Substitutions in a nanobody against a bacterial NTF2 fold protein

Our target is a bacterial NTF2 fold domain-containing protein: MSYIAKITESIHYEVYKEYEAVLLKIKSSERIVIIGDFYGDVEKVIISPKEEYCIMAGCGVIVYYLKEPFAPYDYKKKTGQWKEWYRTGDIWIESVMLDRNNHLVVKMENGNISKIKLI

Our starting binder is this nanobody, numbered sequentially along its chain: QVQLVESGGGLVQPGGSLRLSCAASGFTVSNAFMYWVRQAPGKGPEWLSHMGVNGDKTKYTDSVKGRFTISRDNAKNTLYLQMNSLKPDDTAVYYCVALPVGYTLRKYWGQGTQVTVSS

Co-folded model of the target and the binder:
Amino acid sequence: MSYIAKITESIHYEVYKEYEAVLLKIKSSERIVIIGDFYGDVEKVIISPKEEYCIMAGCGVIVYYLKEPFAPYDYKKKTGQWKEWYRTGDIWIESVMLDRNNHLVVKMENGNISKIKLI
Amino acid sequence: QVQLVESGGGLVQPGGSLRLSCAASGFTVSNAFMYWVRQAPGKGPEWLSHMGVNGDKTKYTDSVKGRFTISRDNAKNTLYLQMNSLKPDDTAVYYCVALPVGYTLRKYWGQGTQVTVSS
Repeated sequence: MSYIAKITESIHYEVYKEYEAVLLKIKSSERIVIIGDFYGDVEKVIISPKEEYCIMAGCGVIVYYLKEPFAPYDYKKKTGQWKEWYRTGDIWIESVMLDRNNHLVVKMENGNISKIKLI
Repeated sequence: QVQLVESGGGLVQPGGSLRLSCAASGFTVSNAFMYWVRQAPGKGPEWLSHMGVNGDKTKYTDSVKGRFTISRDNAKNTLYLQMNSLKPDDTAVYYCVALPVGYTLRKYWGQGTQVTVSS
């Protein structure tokens, strides 16, 4: 596919995939920000129901918080704009589920299950 | 105004090498997803290689992996494709393509440069 692909959409945001990169469009300003970059394809993307964060899963997990300044994702930097887990050791995420309490349930390919509080 | 101008194409014998250049203006190559795409006569476009923002991640399609190398020179705002071990099947028009990060989901295309691999 030679065109950028929309993965999901919410009231104020659109999320697109371009190869291993994940892009966020902020509808009100038309601003487009890189919010994730994976080894291999991103497998699952979830915008939280209250639009507080965006979960991305593939080889590891990135959670990008949907608030200013919308700093562009850079794997070489640490910031409060995103958090990430399981980004080393070639850990593939089998599935993710967001519960009603802003906890992310992560099932890894090796069968391990983890629960992460996101806010 | 975004512009991309390819150069360096030509006629080369099988087994030979060429280096393609793409001079960019209107954006910085280090702040864009950059691509090489080729189109052979009667075929659809084939996306050969890309380089992500920051330039640390490069990917190649299987047909050119190991033979072609994407690179950039930020000081010259120029993208390159080094093509080695060229085969007749590599005959095509080669296009530089860019997705500048910021306010667009549109990819910009150069006019292309012809590469012909023939005895």

Every structure and every change in binding here is a computed prediction, unconfirmed by measurement.

We begin with L105W in the binder's CDR3 loop, where Leu105 rests against the target's Ile4, Tyr16 and Ile32. With this substitution, the modelled complex seems far more loosely bound, so the starting sequence remains our working design. The variant has no reliable placement on the target. Probably the indole is too large for this hydrophobic patch.

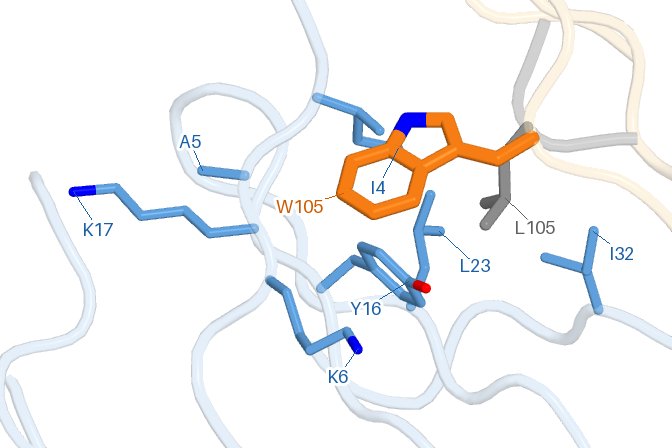
L105W is laid onto the earlier pose, with the old side chain gray, the new one orange, and target residues including Ile4, Tyr16 and Ile32 blue. Here and below, any dashes link polar atoms that lie close in one sampled model; some don't hold up in repeat predictions, and the text doesn't count them.

Round two tries L99E, also in CDR3, where the leucine touches the target's Ile4 and Glu18. Against the working design, predicted binding is much weaker. No dependable complex emerges, plausibly because a carboxylate would be partly buried beside another acid.

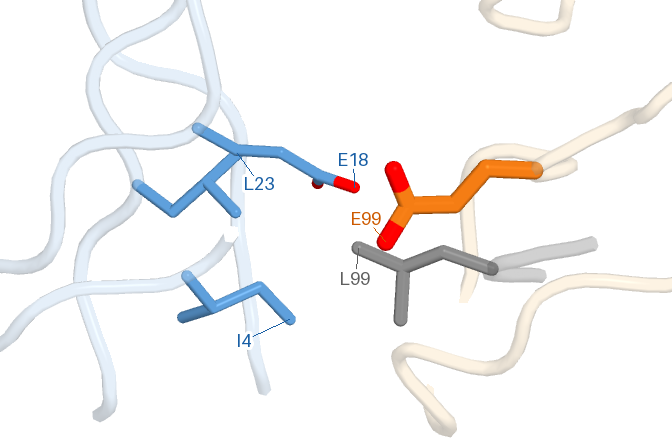
L99E is shown with target Ile4, Glu18 and Leu23.

Next comes V101W, at a CDR3 valine that only grazes the target's Ile32. This is predicted to make the binder far less sticky. Its position on the target becomes uncertain, suggesting that a lightly engaged residue need not have room to grow.

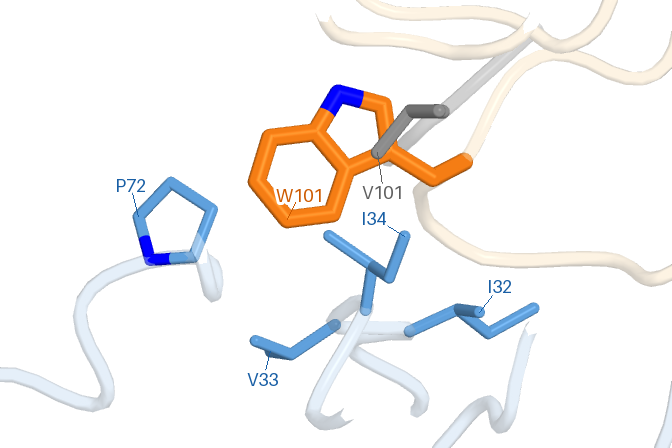
V101W is shown with target Ile32, Val33, Ile34 and Pro72.

Round four takes us to CDR1 with Y35R. Tyr35 hydrogen-bonds to the target's Glu18 and lies against both that residue and Tyr19. The computed effect is strongly unfavorable, and we get no trustworthy arrangement. You might expect arginine to pair with the glutamate, but charge apparently cannot replace the fit of the ring and its hydroxyl.

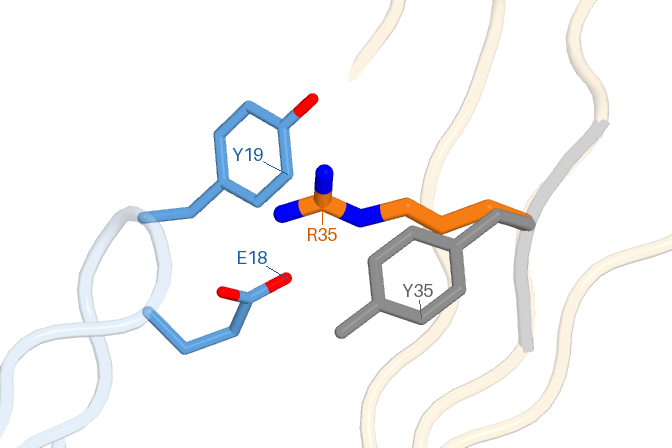
Y35R is laid onto the earlier pose beside target Glu18 and Tyr19.

Back in CDR3, Y103K replaces a tyrosine that leans on the target's Arg31. Compared with the working design, it is predicted to reduce affinity sharply. The binder cannot be placed with confidence, perhaps because an aromatic contact has given way to two neighboring positive charges.

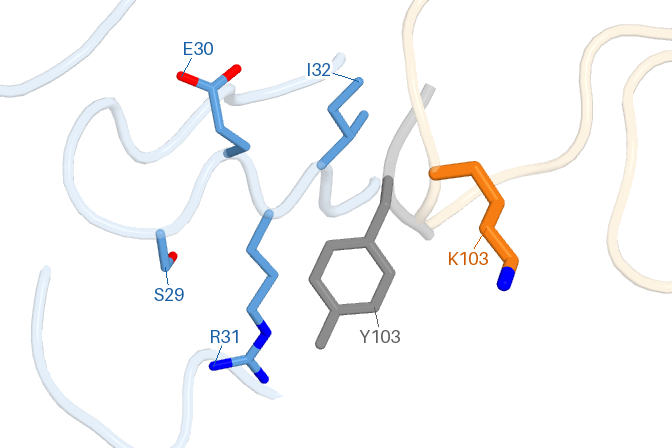
Y103K is shown with target Glu30, Arg31 and Ile32.

Round six is N54T in CDR2, where the asparagine brushes the target's Asp74 and Lys76. For this binder, the substitution is computed to be neutral, and we leave it behind. Threonine skims the same residues and Tyr75, apparently too lightly to matter.

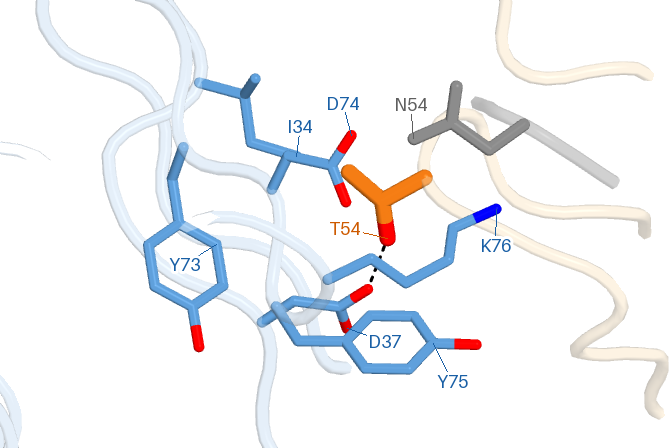
N54T is shown with target Asp74, Tyr75 and Lys76.

N54I replaces that same lightly engaged asparagine. With it, the modelled complex seems more tightly bound, and it enters the working design. Ile54 settles against the target's Asp37, Tyr73 and Tyr75, while binder Val101 reaches target Ile34. Nonpolar contact with the tyrosines likely outweighs what the binder gives up: Asp56's salt bridge to target Lys76 and Lys57's packing against target Asp37.

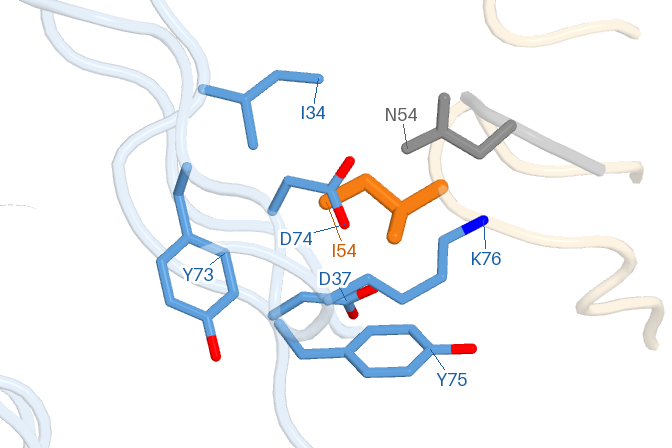
N54I is shown with target Asp37, Tyr73 and Tyr75.

Round eight, D56G, removes a CDR2 side chain that now has no lasting contact with the target. Set against the working design, predicted binding is equivalent, so Asp56 stays. Glycine makes no steady contact either, though binder Ile54 picks up target Ile34. The aspartate seems dispensable here.

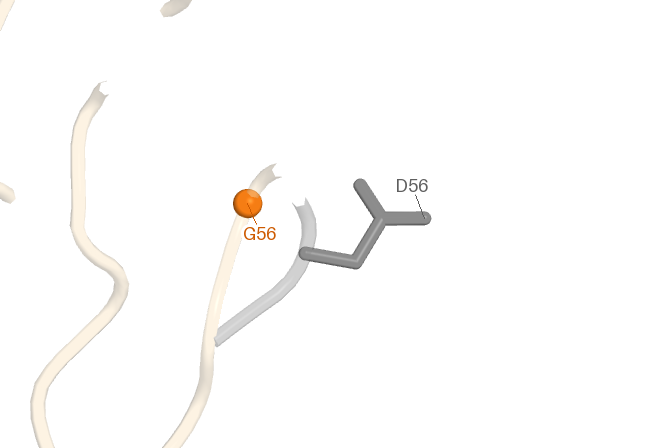
D56G is shown with no target residue near enough to draw.

Now take T104I, at a CDR3 threonine that just reaches the target's Ile32. The substitution is expected to leave the binder less sticky, and we drop it. Isoleucine merely grazes target Glu30, while binder Leu99 gains contact with target Ile4. Possibly the added hydrophobic surface finds nowhere to bury itself.

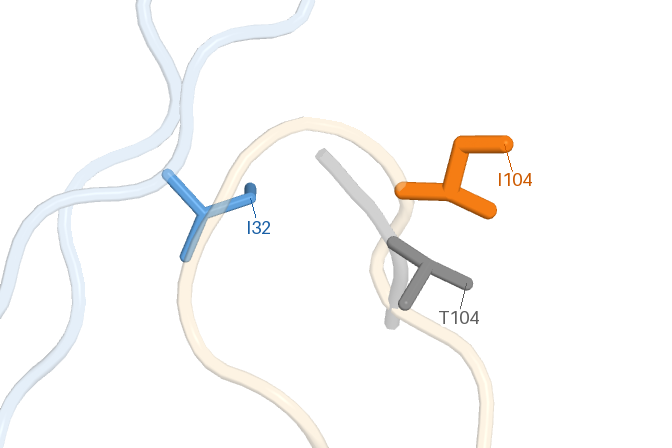
T104I is shown with target Ile32.

Round ten is K107F. This CDR3 lysine forms a salt bridge with the target's Glu18 and a hydrogen bond to the backbone of its Ser2. The predicted effect is favorable, and K107F joins N54I in the working design. Phe107 lies against target Ile4. Binder His50 now touches and hydrogen-bonds to Glu18, and binder Tyr35 shifts from target Tyr19 to Tyr3. The binder's Leu99 and Tyr103 lose their packing against Glu18 and Arg31, respectively. The trade may pay because the ring adds hydrophobic contact while histidine gives the glutamate another polar partner.

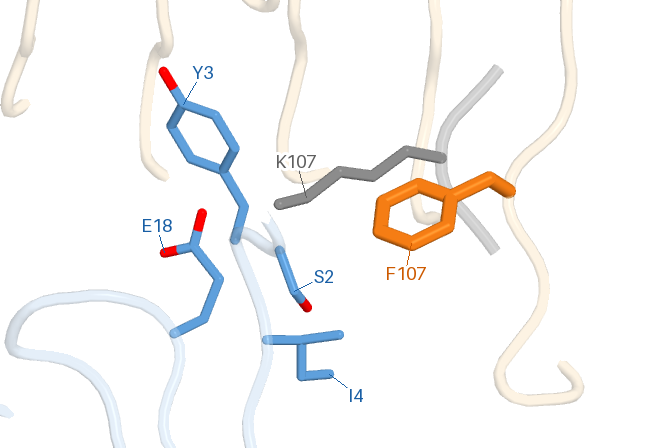
K107F is shown with target Ser2, Tyr3, Ile4 and Glu18.

G52S adds a small side chain at a CDR2 glycine with no steady target contact. Relative to the working design, it is predicted to reduce affinity greatly. Serine finds no partner either, and in CDR3 both Leu99's packing and Tyr103's backbone hydrogen bond with target Ile32 disappear. Local contacts don't explain this, though glycine may permit a shape that serine cannot.

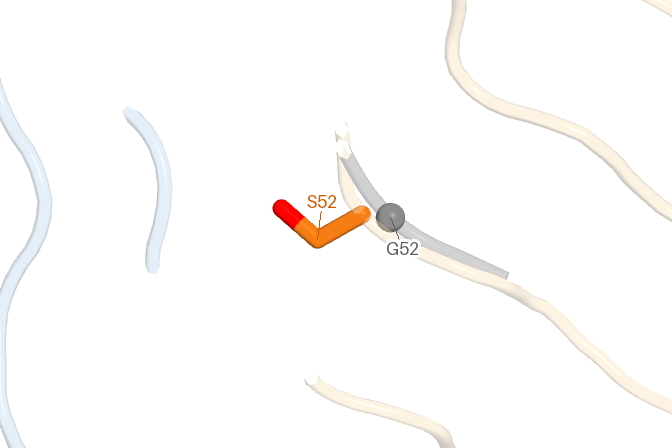
G52S is shown with no target residue near enough to draw.

Round twelve tries F33L in CDR1, where the ring sits against the target's Glu18, Ala21, Leu23 and Ile34. For this binder, the substitution severely hinders predicted binding. No convincing bound structure results. Leucine is still hydrophobic, so the breadth and flatness of phenylalanine probably matter.

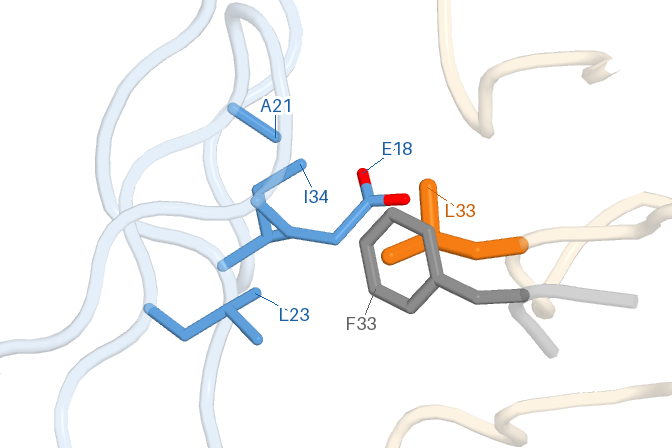
F33L is shown with target Glu18, Ala21, Leu23 and Ile34.

K57H changes a CDR2 lysine that forms salt bridges with the target's Glu20 and Asp37 and hydrogen-bonds to the backbone of its Phe38. With histidine, the modelled complex seems much more loosely bound. His57 touches and hydrogen-bonds to Glu20 alone, and binder Leu99 and Tyr103 again let go of target Ile32. A shorter, mostly neutral side chain presumably cannot serve both acids.

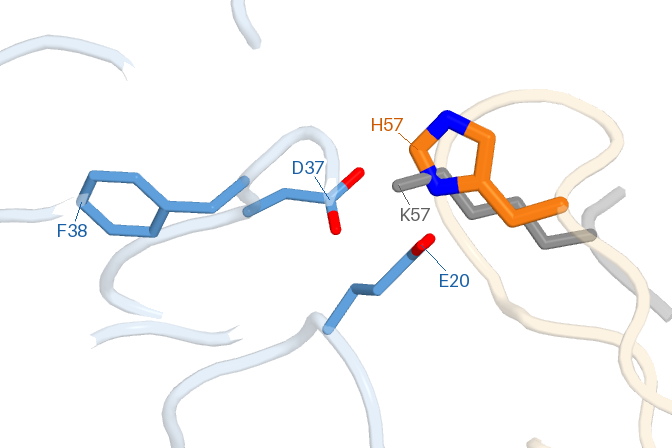
K57H is shown with target Glu20, Asp37 and Phe38.

Round fourteen, L105I, revisits the leucine resting on the target's Ile4, Tyr16 and Ile32. Versus the working design, computed binding is far weaker. Isoleucine keeps those partners, and binder framework residue Trp47 gains a hydrogen bond to the backbone of target Met1. Yet Leu99 and Tyr103 lose the same links to Ile32, so branching nearer the backbone may distort CDR3.

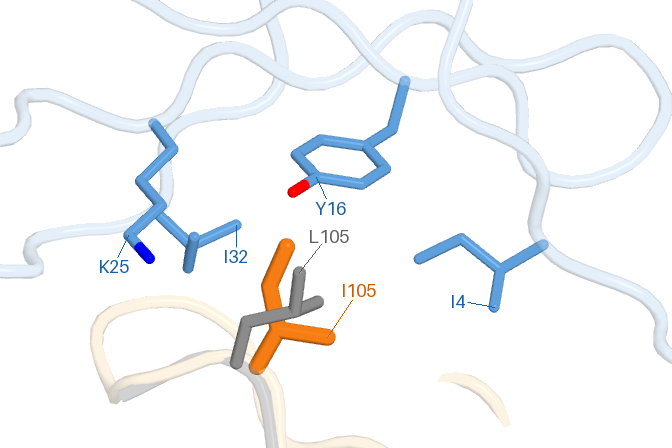
L105I is shown with target Ile4, Tyr16, Lys25 and Ile32.

L99I makes the same exchange at Leu99, which currently touches the target's Ile32. It is predicted to render the binder much less sticky. Ile99 contacts target Ile4 instead, and binder Phe107 loses its hold there, as though the two were competing for one surface.

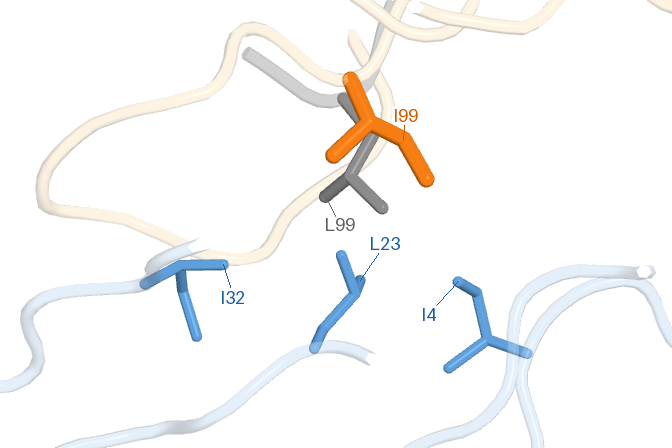
L99I is shown with target Ile4, Leu23 and Ile32.

Round sixteen, L99F, puts a ring in place of that leucine beside target Ile32. The modelled effect is unfavorable, though less so than with isoleucine. Phe99 also switches to target Ile4, and binder Tyr103 loses its backbone bond to Ile32. Together with the glutamate result, this suggests that the site needs leucine's shape as well as its nonpolar character.

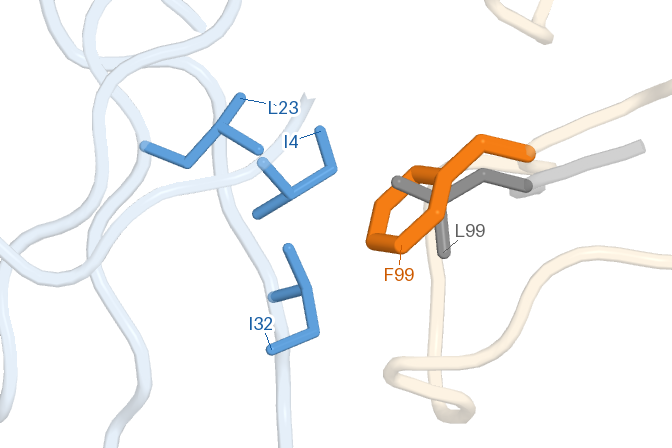
L99F is shown with target Ile4, Leu23 and Ile32.

Next is T104P, at a threonine that now rests against the target's Glu30. Compared with the working design, it is predicted to enhance affinity, and we carry it forward. Proline only brushes target Glu30 and Arg31, but the backbone of binder Gly102 gains a hydrogen bond to Arg31, while binder Ile54 leaves target Ile34. Proline may hold the loop in a suitable shape, a restraint that isoleucine would not supply.

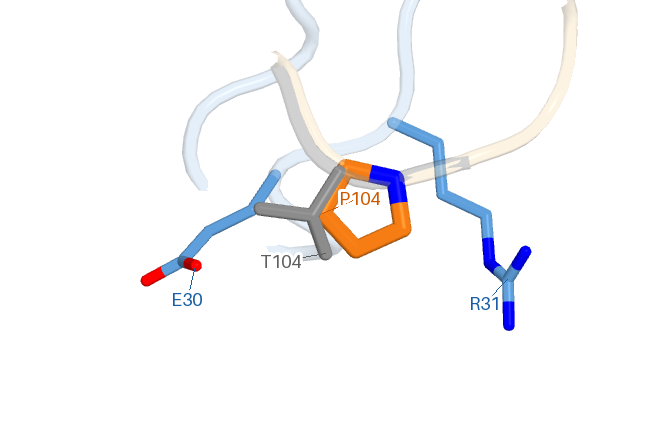
T104P is shown with target Glu30 and Arg31.

Round eighteen tries Y103D, at the tyrosine whose backbone hydrogen-bonds to that of target Ile32. For this binder, it is computed to hinder binding greatly, so tyrosine stays. Asp103 forms a salt bridge with target Lys25 but presses against the like-charged Glu30, and the backbone bond is gone. The binder's Ile54, Val101 and Leu105 gain packing, but its Phe33 loses target Ile34, its Leu99 loses Ile32, and its Gly102 loses Arg31. Repulsion plausibly pushes the loop out of place.

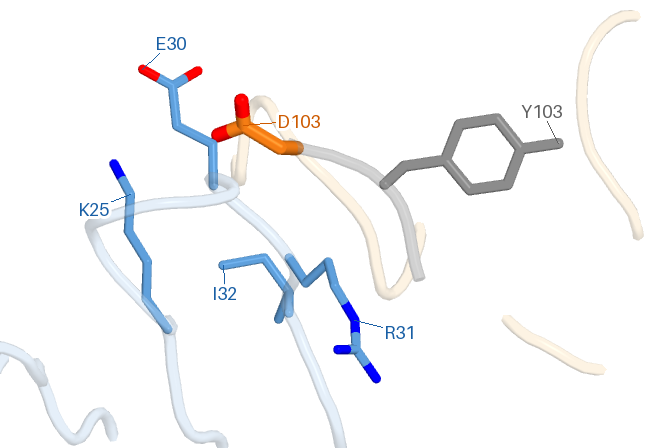
Y103D is shown with target Lys25, Glu30, Arg31 and Ile32.

The best design overall carries N54I, T104P and K107F, and is predicted to bind far better than the start: QVQLVESGGGLVQPGGSLRLSCAASGFTVSNAFMYWVRQAPGKGPEWLSHMGVIGDKTKYTDSVKGRFTISRDNAKNTLYLQMNSLKPDDTAVYYCVALPVGYPLRFYWGQGTQVTVSS

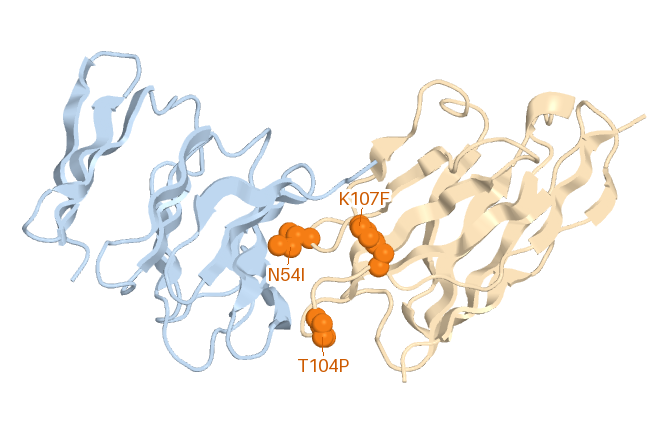
The final complex has the target in pale blue and the binder in pale orange, with the N54I, T104P and K107F side chains as orange spheres.

So what does this target want? The predictions favor closely fitted hydrophobic side chains on the binder: leucines at 99 and 105 and phenylalanine at 107 over the target's Ile4, Tyr16 and Ile32, phenylalanine at 33 over its Ala21, Leu23 and Ile34, and isoleucine at 54 beside its Tyr73 and Tyr75. They also favor well-placed partners for the target's acids, with binder Tyr35 and His50 hydrogen-bonding to Glu18 and the long, positive Lys57 spanning Glu20 and Asp37.

In CDR3, they favor proline at 104 and a backbone that pairs with target Ile32 through Gly102 and Tyr103. They argue against tryptophan at 101 or 105, isoleucine at 104, serine in place of Gly52, and the charged residues tried at 35, 99 and 103. Even conservative exchanges call for caution, since leucine at 33 and isoleucine at 99 or 105 each carry a large predicted cost.